# Fitting a nanobody to an acidic site on a Methanocella kinase

Burying an acidic surface is chemically costly, because a carboxylate that gives up water needs a new partner. The site considered here, on a putative amino acid kinase from Methanocella, mixes aspartates and glutamates with arginines and nonpolar side chains, spread over helices and loops. A binder must accommodate the charges while covering the nonpolar patches between them.

The target sequence is: MVMLFVLKLGGSLFGHAPDILRRVADSGSDVLVVPGGGPFADLIREIDLERGLSANAAHWMAVLAMDQYAYYLHDKTGIELTPLLVRKKGVRIILPYEVLRRQDELPHSWDVTSDTIAAWMAYKTASDFIKATDVDGVMLEGQLQETVDASTLKGRETCVDRAMPGFLVEHGMDALIINGTVEGRLEDALKGKTVKGTKIRGK

The starting binder, a 116-residue nanobody, is: EVQLVESGGGQVETGGSLRLSCQASGSTISSYLFAWFRQRPGKEREFVATITPSVNRTTYGSSVKGRFTISRDNAKSTVYLQMNSLKPEDTAVYYCYAFRGGFQSWGQGTQVTVSS

Co-folded model of the target and the binder:
Amino acid sequence: MVMLFVLKLGGSLFGHAPDILRRVADSGSDVLVVPGGGPFADLIREIDLERGLSANAAHWMAVLAMDQYAYYLHDKTGIELTPLLVRKKGVRIILPYEVLRRQDELPHSWDVTSDTIAAWMAYKTASDFIKATDVDGVMLEGQLQETVDASTLKGRETCVDRAMPGFLVEHGMDALIINGTVEGRLEDALKGKTVKGTKIRGK
Amino acid sequence: EVQLVESGGGQVETGGSLRLSCQASGSTISSYLFAWFRQRPGKEREFVATITPSVNRTTYGSSVKGRFTISRDNAKSTVYLQMNSLKPEDTAVYYCYAFRGGFQSWGQGTQVTVSS
């Protein structure tokens, strides 16, 4: 049985993401990388605000923006791209558009971004889910939460998108939120070591 | 949730300038997309400008391009709209807007009046 992590790279890591991925590729872990939308999805939001987009158009354009980011990461790192949502050894970057077009199970709204898409991919592959971001984890009242129930995060503005807490509750699924800018932290998490961060429990 | 308060509105003569500010509180703003919208008398709310979080890309509505500049100061949690060469057509209530990860916030608006 291949143990697989789904790793979502937060858009705030855009400048660091190639270096982070090179270290992930060298780690020996089996990882499916889900790119955020980064500046590409920002453009789609801008177009929606300026000109108006239907919910369906905005959704698919934002998903295609994740594919654009995936190609950028491939160009900078050489890490293989894949349109297939399967458990496989090695490190690969998903191309989300083909996957989501074939299995269109998520709401078409701005409540769902790359965070919830990555959680869905981890669920579909029965993988451990890690989000790397530029903060140490979920902060409530200025305090880092080592562990928090997803139900308490519903409707609260934190470092995850609006839809992800409800998705985690619905599927009884956990997520690990860590700061990807701290050297060694992501690599240690991929080895199963306890690291500074937040475990969001799917209850 | 981020809370937005606009300021800097007022009366100004045609050809004049104003600088609007949008003070954000309740969260760090570096990851937010910000926009300005306006509502002219008898018209629907319309897009004025955006600034993106990742690369600070700016975009402007056609009627204000070249005259208005959006900017942000993340350390002061403030977004600005510099309005130059103002025309009577720019008379409106100006609204600050913020978006991140499915969360949206609107300010209450600030009145700008451009006299002949």
């Amino acid at each position: 049985m291949v143990m697989l992590f789904v790793l979502k790279l937060g858009g705030s890591l855009f400048g660091h993401a190639p270096d982070i991925l090179r270290r992930v590729a060298d780690s020996g872990s089996d990882v499916l990388v889900v790119p955020g939308g980064g500046p590409f999805a920002d453009l789609i939001r801008e177009i929606d605000l300026e000109r108006g987009l239907s919910a369906n158009a905005a959704h698919w354009m934002a998903v295609l923006a994740m594919d654009q980011y995936a190609y950028y990461l491939h160009d900078k790192t050489g890490i293989e791209l894949t349109p297939l949502l399967v458990r496989k050894k090695g490190v690969r970057i998903i191309l989300p558009y083909e996957v989501l077009r074939r299995q269109d199970e998520l709401p078409h709204s701005w409540d769902v971004t790359s965070d919830t898409i990555a959680a869905w991919m981890a669920y579909k592959t029965a993988s451990d889910f890690i989000k790397a971001t530029d903060v140490d984890g979920v902060m409530l009242e200025g305090q880092l939460q080592e562990t928090v129930d997803a139900s308490t995060l519903k409707g609260r503005e934190t470092c995850v998108d609006r839809a992800m807490p409800g998705f985690l509750v619905e599927h009884g699924m956990d997520a690990l939120i860590i700061n990807g800018t701290v050297e060694g932290r992501l690599e240690d998490a991929l080895k199963g070591k306890t690291v500074k961060g937040t475990k969001i429990r799917g209850k | 949730e981020v809370q937005l308060v606009e300021s800097g509105g007022g009366q100004v003569e045609t050809g004049g300038s104003l600088r609007l500010s949008c003070q954000a509180s309740g969260s760090t703003i570096s990851s937010y997309l910000f926009a300005w919208f306006r509502q002219r008398p008898g018209k629907e709310r319309e897009f004025v400008a955006t600034i993106t979080p990742s690369v600070n890309r700016t975009t402007y509505g056609s009627s204000v391009k070249g005259r208005f500049t959006i900017s942000r100061d993340n350390a002061k949690s403030t977004v600005y709209l510099q309005m130059n060469s103002l025309k009577p057509e720019d008379t409106a209530v100006y609204y600050c807007y913020a978006f991140r990860g499915g969360f949206q916030s609107w300010g209450q608006g600030t009145q700008v009046t451009v006299s002949s």

All structures and mutational effects described here are inferred by computation, and none is measured. Numbering runs sequentially along each chain and follows no antibody scheme. Each variant is made from, and compared with, the best design so far, called the reference. Mutations are always in the binder, and the partners they contact belong to the target.

## p.Pro53Gly

Pro53, in the binder's CDR2 loop, rests against Asp42 on a target helix. With glycine in its place, predicted engagement of the target is reduced, and the starting design remains the reference.

Gly53 scarcely reaches Asp42, and binder Phe47 loses contact with target Leu49. Proline supplies both surface and backbone rigidity, so its removal probably loosens the loop.

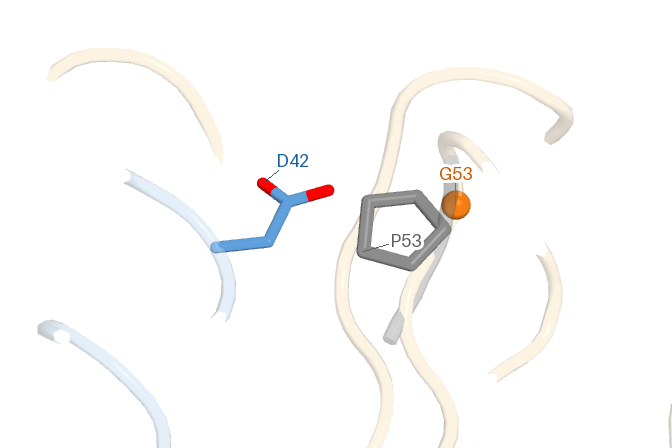
The p.Pro53Gly site beside target Asp42, with the old side chain gray, the new one orange and target residues blue, as in every close-up. Only one of the repeated predictions is pictured each time, with dashes for its possible hydrogen bonds; the discussion ignores those that don't recur across predictions.

## p.Arg57Val

Arg57, also in CDR2, forms a salt bridge with the target's helical Glu46. The predicted consequence of p.Arg57Val for complex formation is a loss, and the mutation is dropped.

Valine is short and uncharged and only grazes Glu46. The contact between binder Phe47 and target Leu49 again disappears. Either loss could contribute.

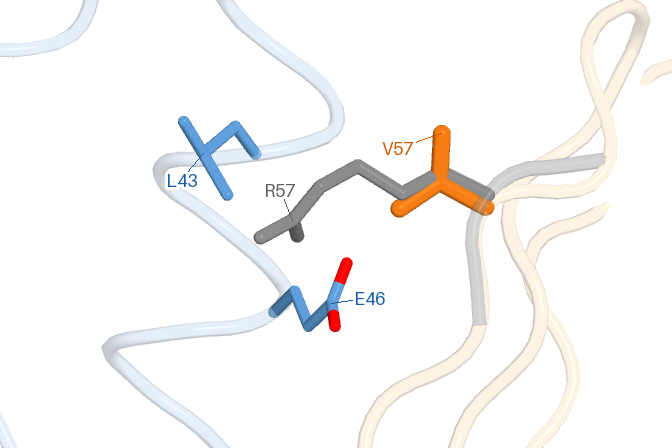
The p.Arg57Val site with target Leu43 and Glu46.

## p.Gly101Asn

Gly101, in CDR3, makes a backbone-to-backbone hydrogen bond with Arg162 in a target loop. The p.Gly101Asn variant's predicted affinity is higher than that of the reference, which it replaces.

Asn101 keeps that bond, adds one to the backbone of Thr158, and lies against Val160 and Asp161. A neutral amide seems well suited to exposed peptide groups near acidic residues. These additions apparently outweigh the loss of a backbone bond between binder Gly102 and target Trp110.

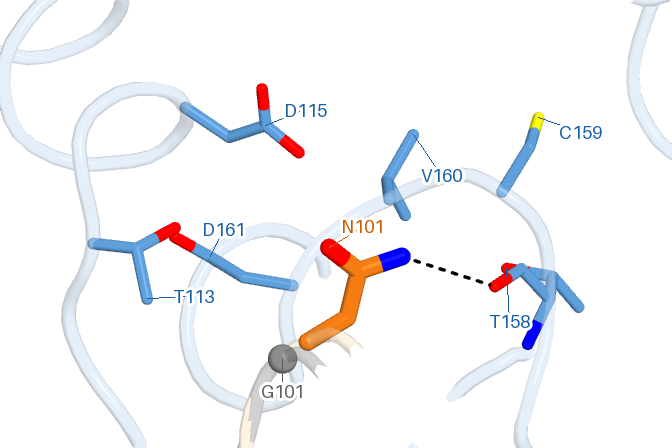
The p.Gly101Asn site with target Asp115, Thr158, Val160 and Asp161.

## p.Tyr97Phe and p.Phe103His

In CDR3, Tyr97 hydrogen-bonds to target Arg45 and contacts Leu49, while Phe103 lies across target Gly155, Arg156, Glu157 and Arg162. Applied together, these mutations yield a binder predicted to be looser, and neither is kept.

Lacking a hydroxyl, Phe97 retains only Leu49. His103 bonds to the Val160 backbone but leaves Gly155 and Arg156, and binder Asn101 loses its bond to Thr158. Reduced coverage of the loop is a plausible cause, but the two mutations cannot be separated.

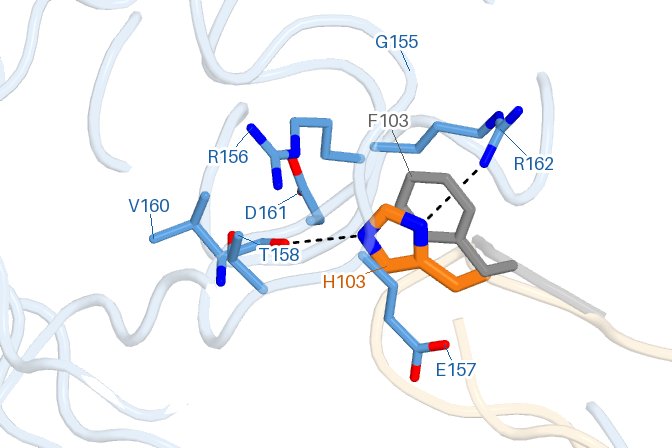
The p.Phe103His site with target Gly155, Arg156, Glu157, Val160 and Arg162.

## p.Phe103Lys

Here the ring of Phe103, spread over the same target loop, alone is exchanged for a flexible, positively charged chain. Predicted engagement is greatly reduced, so phenylalanine stays.

Lys103 bonds to the Thr158 backbone and touches Cys159, abandoning the ring's former partners. The whole binder shifts: its Tyr32 loses Glu157, and its Leu33 moves from Arg45 to Glu46 and Leu49. The broad ring probably helps set the binding orientation, a role that positive charge does not fill even on an acidic site.

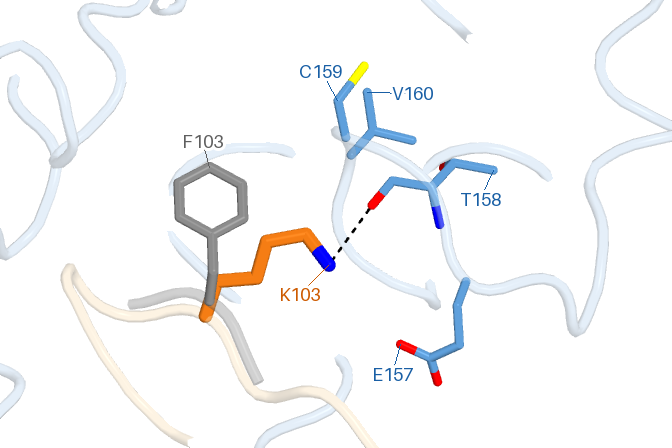
The p.Phe103Lys site with target Glu157, Thr158, Cys159 and Val160, the old binder superimposed on the new pose.

## p.Arg57Lys and p.Asn101Glu

Arg57 pairs with target Glu46, and Asn101 holds the backbone of the target loop at Thr158 and Arg162. For this pair of mutations, the computed consequence is a large loss in complex formation, and the reference stands.

Lys57 preserves the salt bridge. Glu101 gives up Thr158 and Val160 and brings its negative charge close to target Asp115, while binder Phe103 loses Gly155. Repulsion at position 101 is the likelier cause, although neither mutation is examined alone.

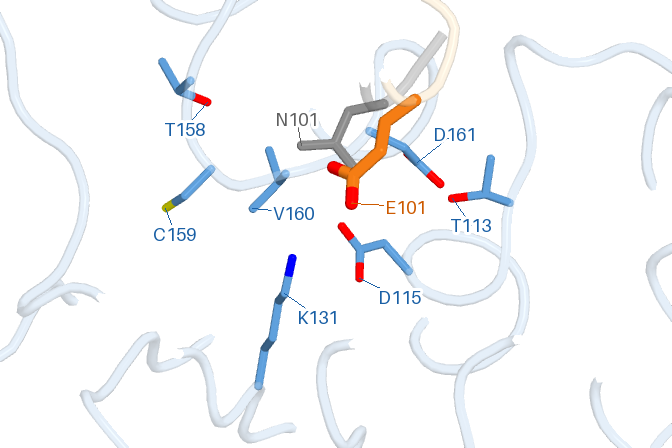
The p.Asn101Glu site with target Asp115, Thr158, Val160 and Asp161.

## p.Phe103Tyr

This mutation adds a hydroxyl to the ring that covers target Gly155, Arg156, Glu157 and Arg162. The variant's expected affinity is about the same as that of the reference, which keeps Phe103.

Tyr103 preserves all those contacts and hydrogen-bonds to the Arg156 backbone. The ring appears to be what matters, and the new bond may merely repay the cost of taking the hydroxyl out of water.

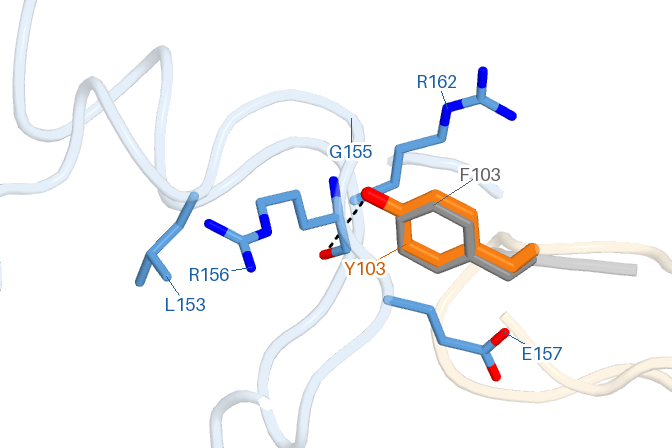
The p.Phe103Tyr site with target Gly155, Arg156, Glu157 and Arg162.

## p.Pro53Arg and p.Ser54Leu

In CDR2, Pro53 contacts target Asp42, while Ser54 hydrogen-bonds to it and touches Pro39. The combined mutations give a looser predicted binder and are discarded.

Arg53 forms a salt bridge with Asp42. Leu54 reaches Gly11, Ser12, Gly38 and Pro39 but cannot make serine's hydrogen bond. The new contacts do not by themselves explain the decline. Lost proline rigidity would fit the glycine result, though leucine's bulk may also matter.

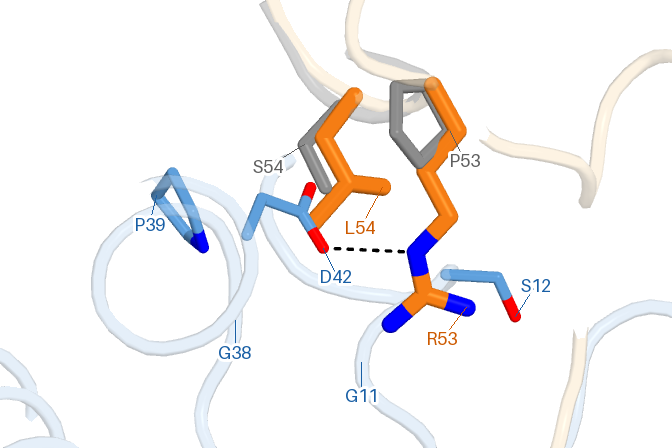
The p.Pro53Arg and p.Ser54Leu sites with target Gly11, Ser12, Gly38, Pro39 and Asp42.

## p.Arg100Tyr

Arg100, in CDR3, makes a salt bridge with target Glu157 and a hydrogen bond to the Thr158 backbone. With tyrosine here, modelled engagement is comparable to that of the reference, and arginine is retained.

Tyr100 loses both polar interactions and simply lies against Glu157, while binder Arg57 gains contact with Leu43. The salt bridge may be worth little once desolvation is paid for, or the new packing may compensate.

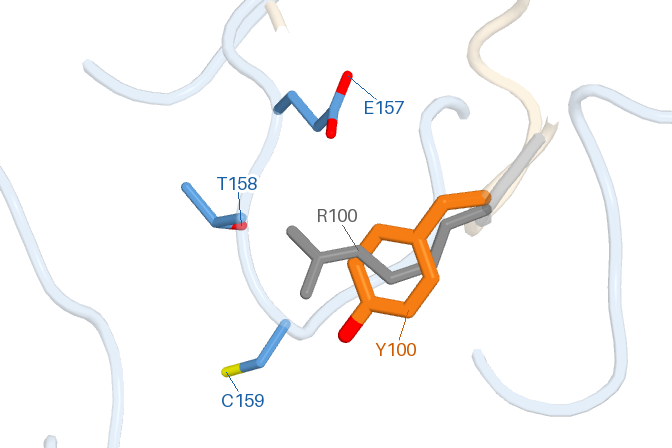
The p.Arg100Tyr site with target Glu157, Thr158 and Cys159.

## p.Thr50Ser

In the current reference, Thr50 of CDR2 only brushes target Glu46 and Leu49. Removing its methyl group makes no appreciable difference to predicted complex formation, and the mutation is not adopted.

Ser50 remains in marginal contact with Glu46. A side chain so lightly engaged presumably has little to lose.

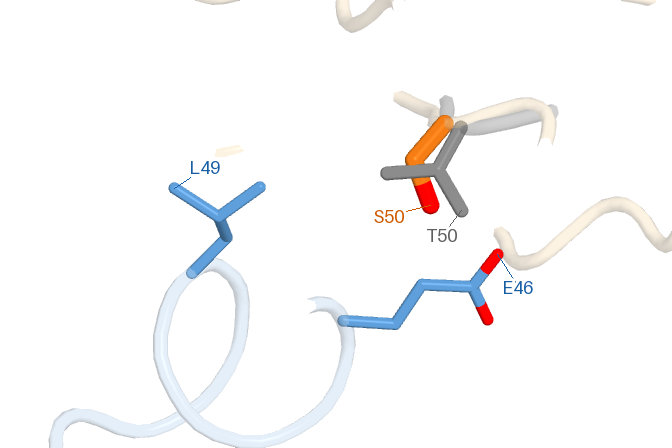
The p.Thr50Ser site with target Glu46 and Leu49.

## p.Val55Ile and p.Arg57Ser

Val55, in CDR2, sits at the edge of target Pro39, and Arg57 bridges to Glu46. This variant's computed affinity roughly matches that of the reference, which is unchanged.

Ser57 forfeits the salt bridge, but the longer Ile55 settles against Pro39, and binder Thr50 closes on Glu46. The bridge is therefore not indispensable. Added packing may offset its loss, or serine may suit this position better than valine does.

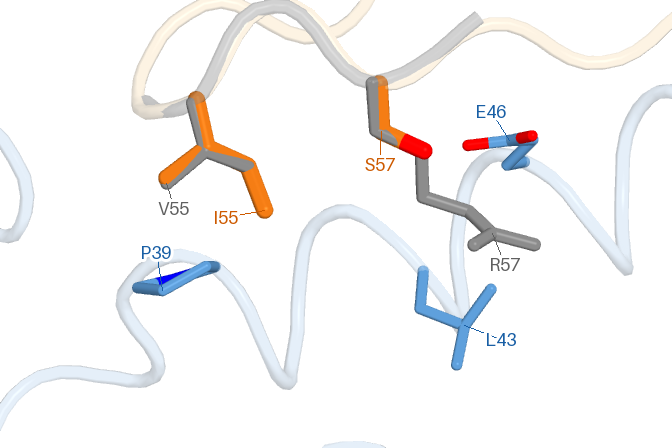
The p.Val55Ile and p.Arg57Ser sites with target Pro39, Leu43 and Glu46.

## p.Thr52Val and p.Asn101Thr

Thr52, in CDR2, rests on target Asp42, while Asn101 bonds to Thr158 and Arg162 and contacts Val160 and Asp161. Together the mutations yield a much looser predicted binder, and both are rejected.

Val52 touches Asp42 and Glu46, placing a nonpolar group against carboxylates. Thr101 keeps Asp161 and Arg162 but loses Thr158 and Val160. Binder Phe103 also loses Gly155, and Gln104 its hydrogen bond to Arg45. The parallel with Glu101 suggests that asparagine's reach and amide matter, though Val52 may share the responsibility.

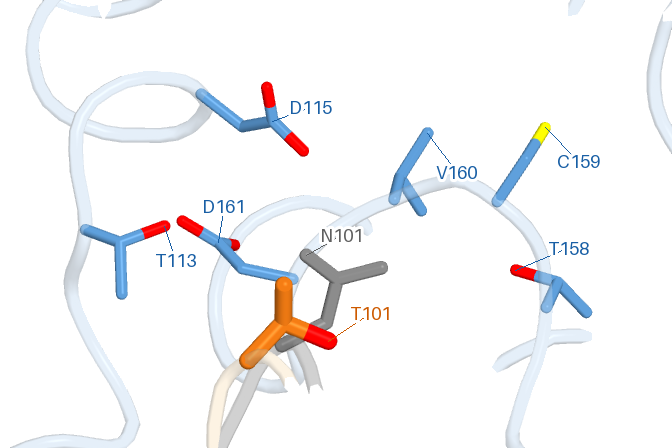
The p.Asn101Thr site with target Asp115, Thr158, Val160 and Asp161.

## p.Thr50Val and p.Ser54Thr

Thr50 lies just within reach of target Glu46 and Leu49, and Ser54 contacts Pro39 and bonds to Asp42. Predicted engagement improves with these mutations, and the variant becomes the reference.

Val50 fits against Glu46, and Thr54 keeps Pro39 while reaching Phe14, although the hydrogen bond to Asp42 is not seen. Both changes add a little nonpolar surface, probably tightening the fit. Neither can be credited individually.

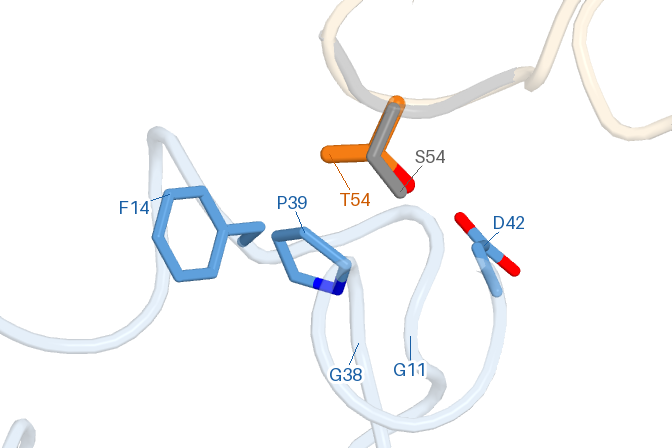
The p.Ser54Thr site with target Phe14, Pro39 and Asp42.

## p.Thr54Val

Thr54 contacts target Phe14 and Pro39, and valine offers nearly the same shape without a hydroxyl. The predicted consequence for complex formation is essentially nil, so threonine stays.

Val54 keeps Phe14 but loses Pro39, while binder Arg57 picks up Leu43. A small branched side chain near Phe14 seems sufficient, with or without the hydroxyl.

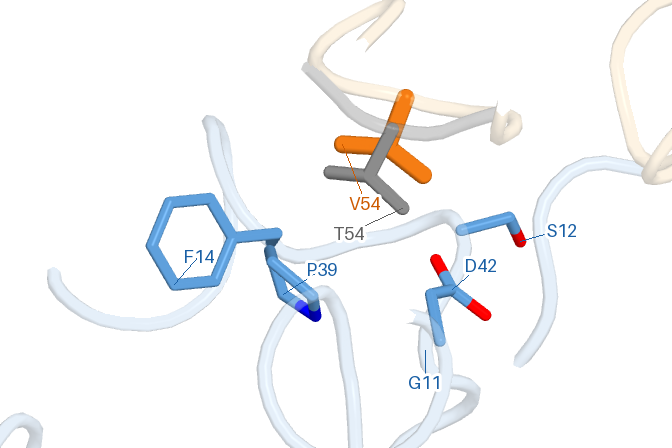
The p.Thr54Val site with target Phe14, Pro39 and Asp42.

## p.Thr59His

Thr59, in CDR2, touches and hydrogen-bonds to target Glu46. The p.Thr59His variant has a higher predicted affinity and becomes the reference.

His59 still lies against Glu46 but now bonds to Glu50, one helical turn along, and the backbone of binder Thr54 gains a bond to Asp42. The longer imidazole side chain probably helps by spanning both glutamates.

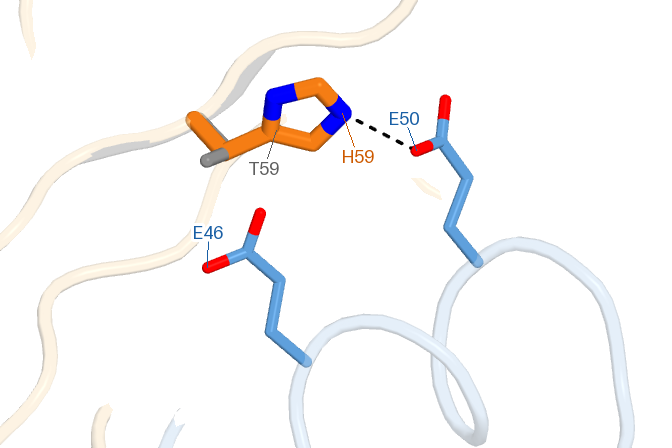
The p.Thr59His site with target Glu46 and Glu50.

## The resulting design

The best design carries p.Thr50Val, p.Ser54Thr, p.Thr59His and p.Gly101Asn. It is predicted to bind far better than the starting nanobody, and its interface is modelled with confidence.

Its sequence is: EVQLVESGGGQVETGGSLRLSCQASGSTISSYLFAWFRQRPGKEREFVAVITPTVNRTHYGSSVKGRFTISRDNAKSTVYLQMNSLKPEDTAVYYCYAFRNGFQSWGQGTQVTVSS

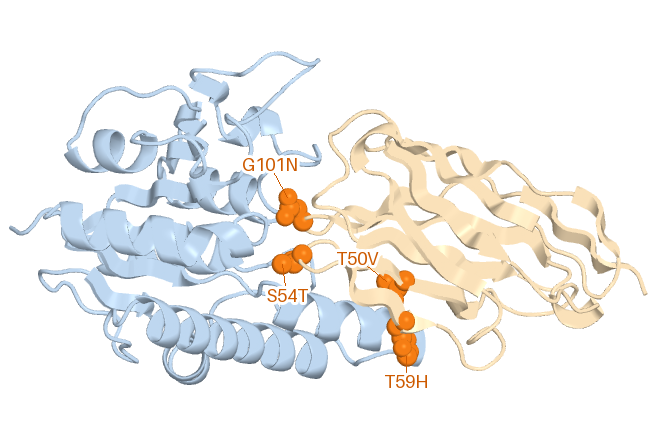
The final complex, with the target pale blue, the binder pale orange and the side chains that differ from the start as orange spheres.

## What this target asks of a binder

Along the target loop from Gly155 to Arg162, the predictions favor shape and backbone hydrogen bonding. Binder position 101 does best with asparagine, and position 103 with a broad aromatic ring, phenylalanine or tyrosine. Position 100 accepts arginine or tyrosine beside target Glu157, which binder Val2 and Tyr32 also hold.

Along the target helix from Pro39 to Glu50, they favor binder proline at 53, a small branched residue at 54, and histidine at 59 to reach Glu50. Valine at 50 succeeds in combination with threonine at 54. Arg57 pairs with target Glu46, though serine is tolerated alongside Ile55. Binder Leu33, Phe37, Phe47 and Tyr97 surround target Leu49, and Phe99 covers target Arg45 and Trp110, but the individual contributions of these residues are untested.

The predictions disfavor lysine at 103, glycine at 53 and valine at 57. Less certainly, because the evidence comes from paired mutations, they argue against threonine at 101 or a negative charge there, close to target Asp115. Despite the site's acidity, no variant that adds a full positive charge improves predicted binding; the gains come with close packing and well-placed hydrogen bonds.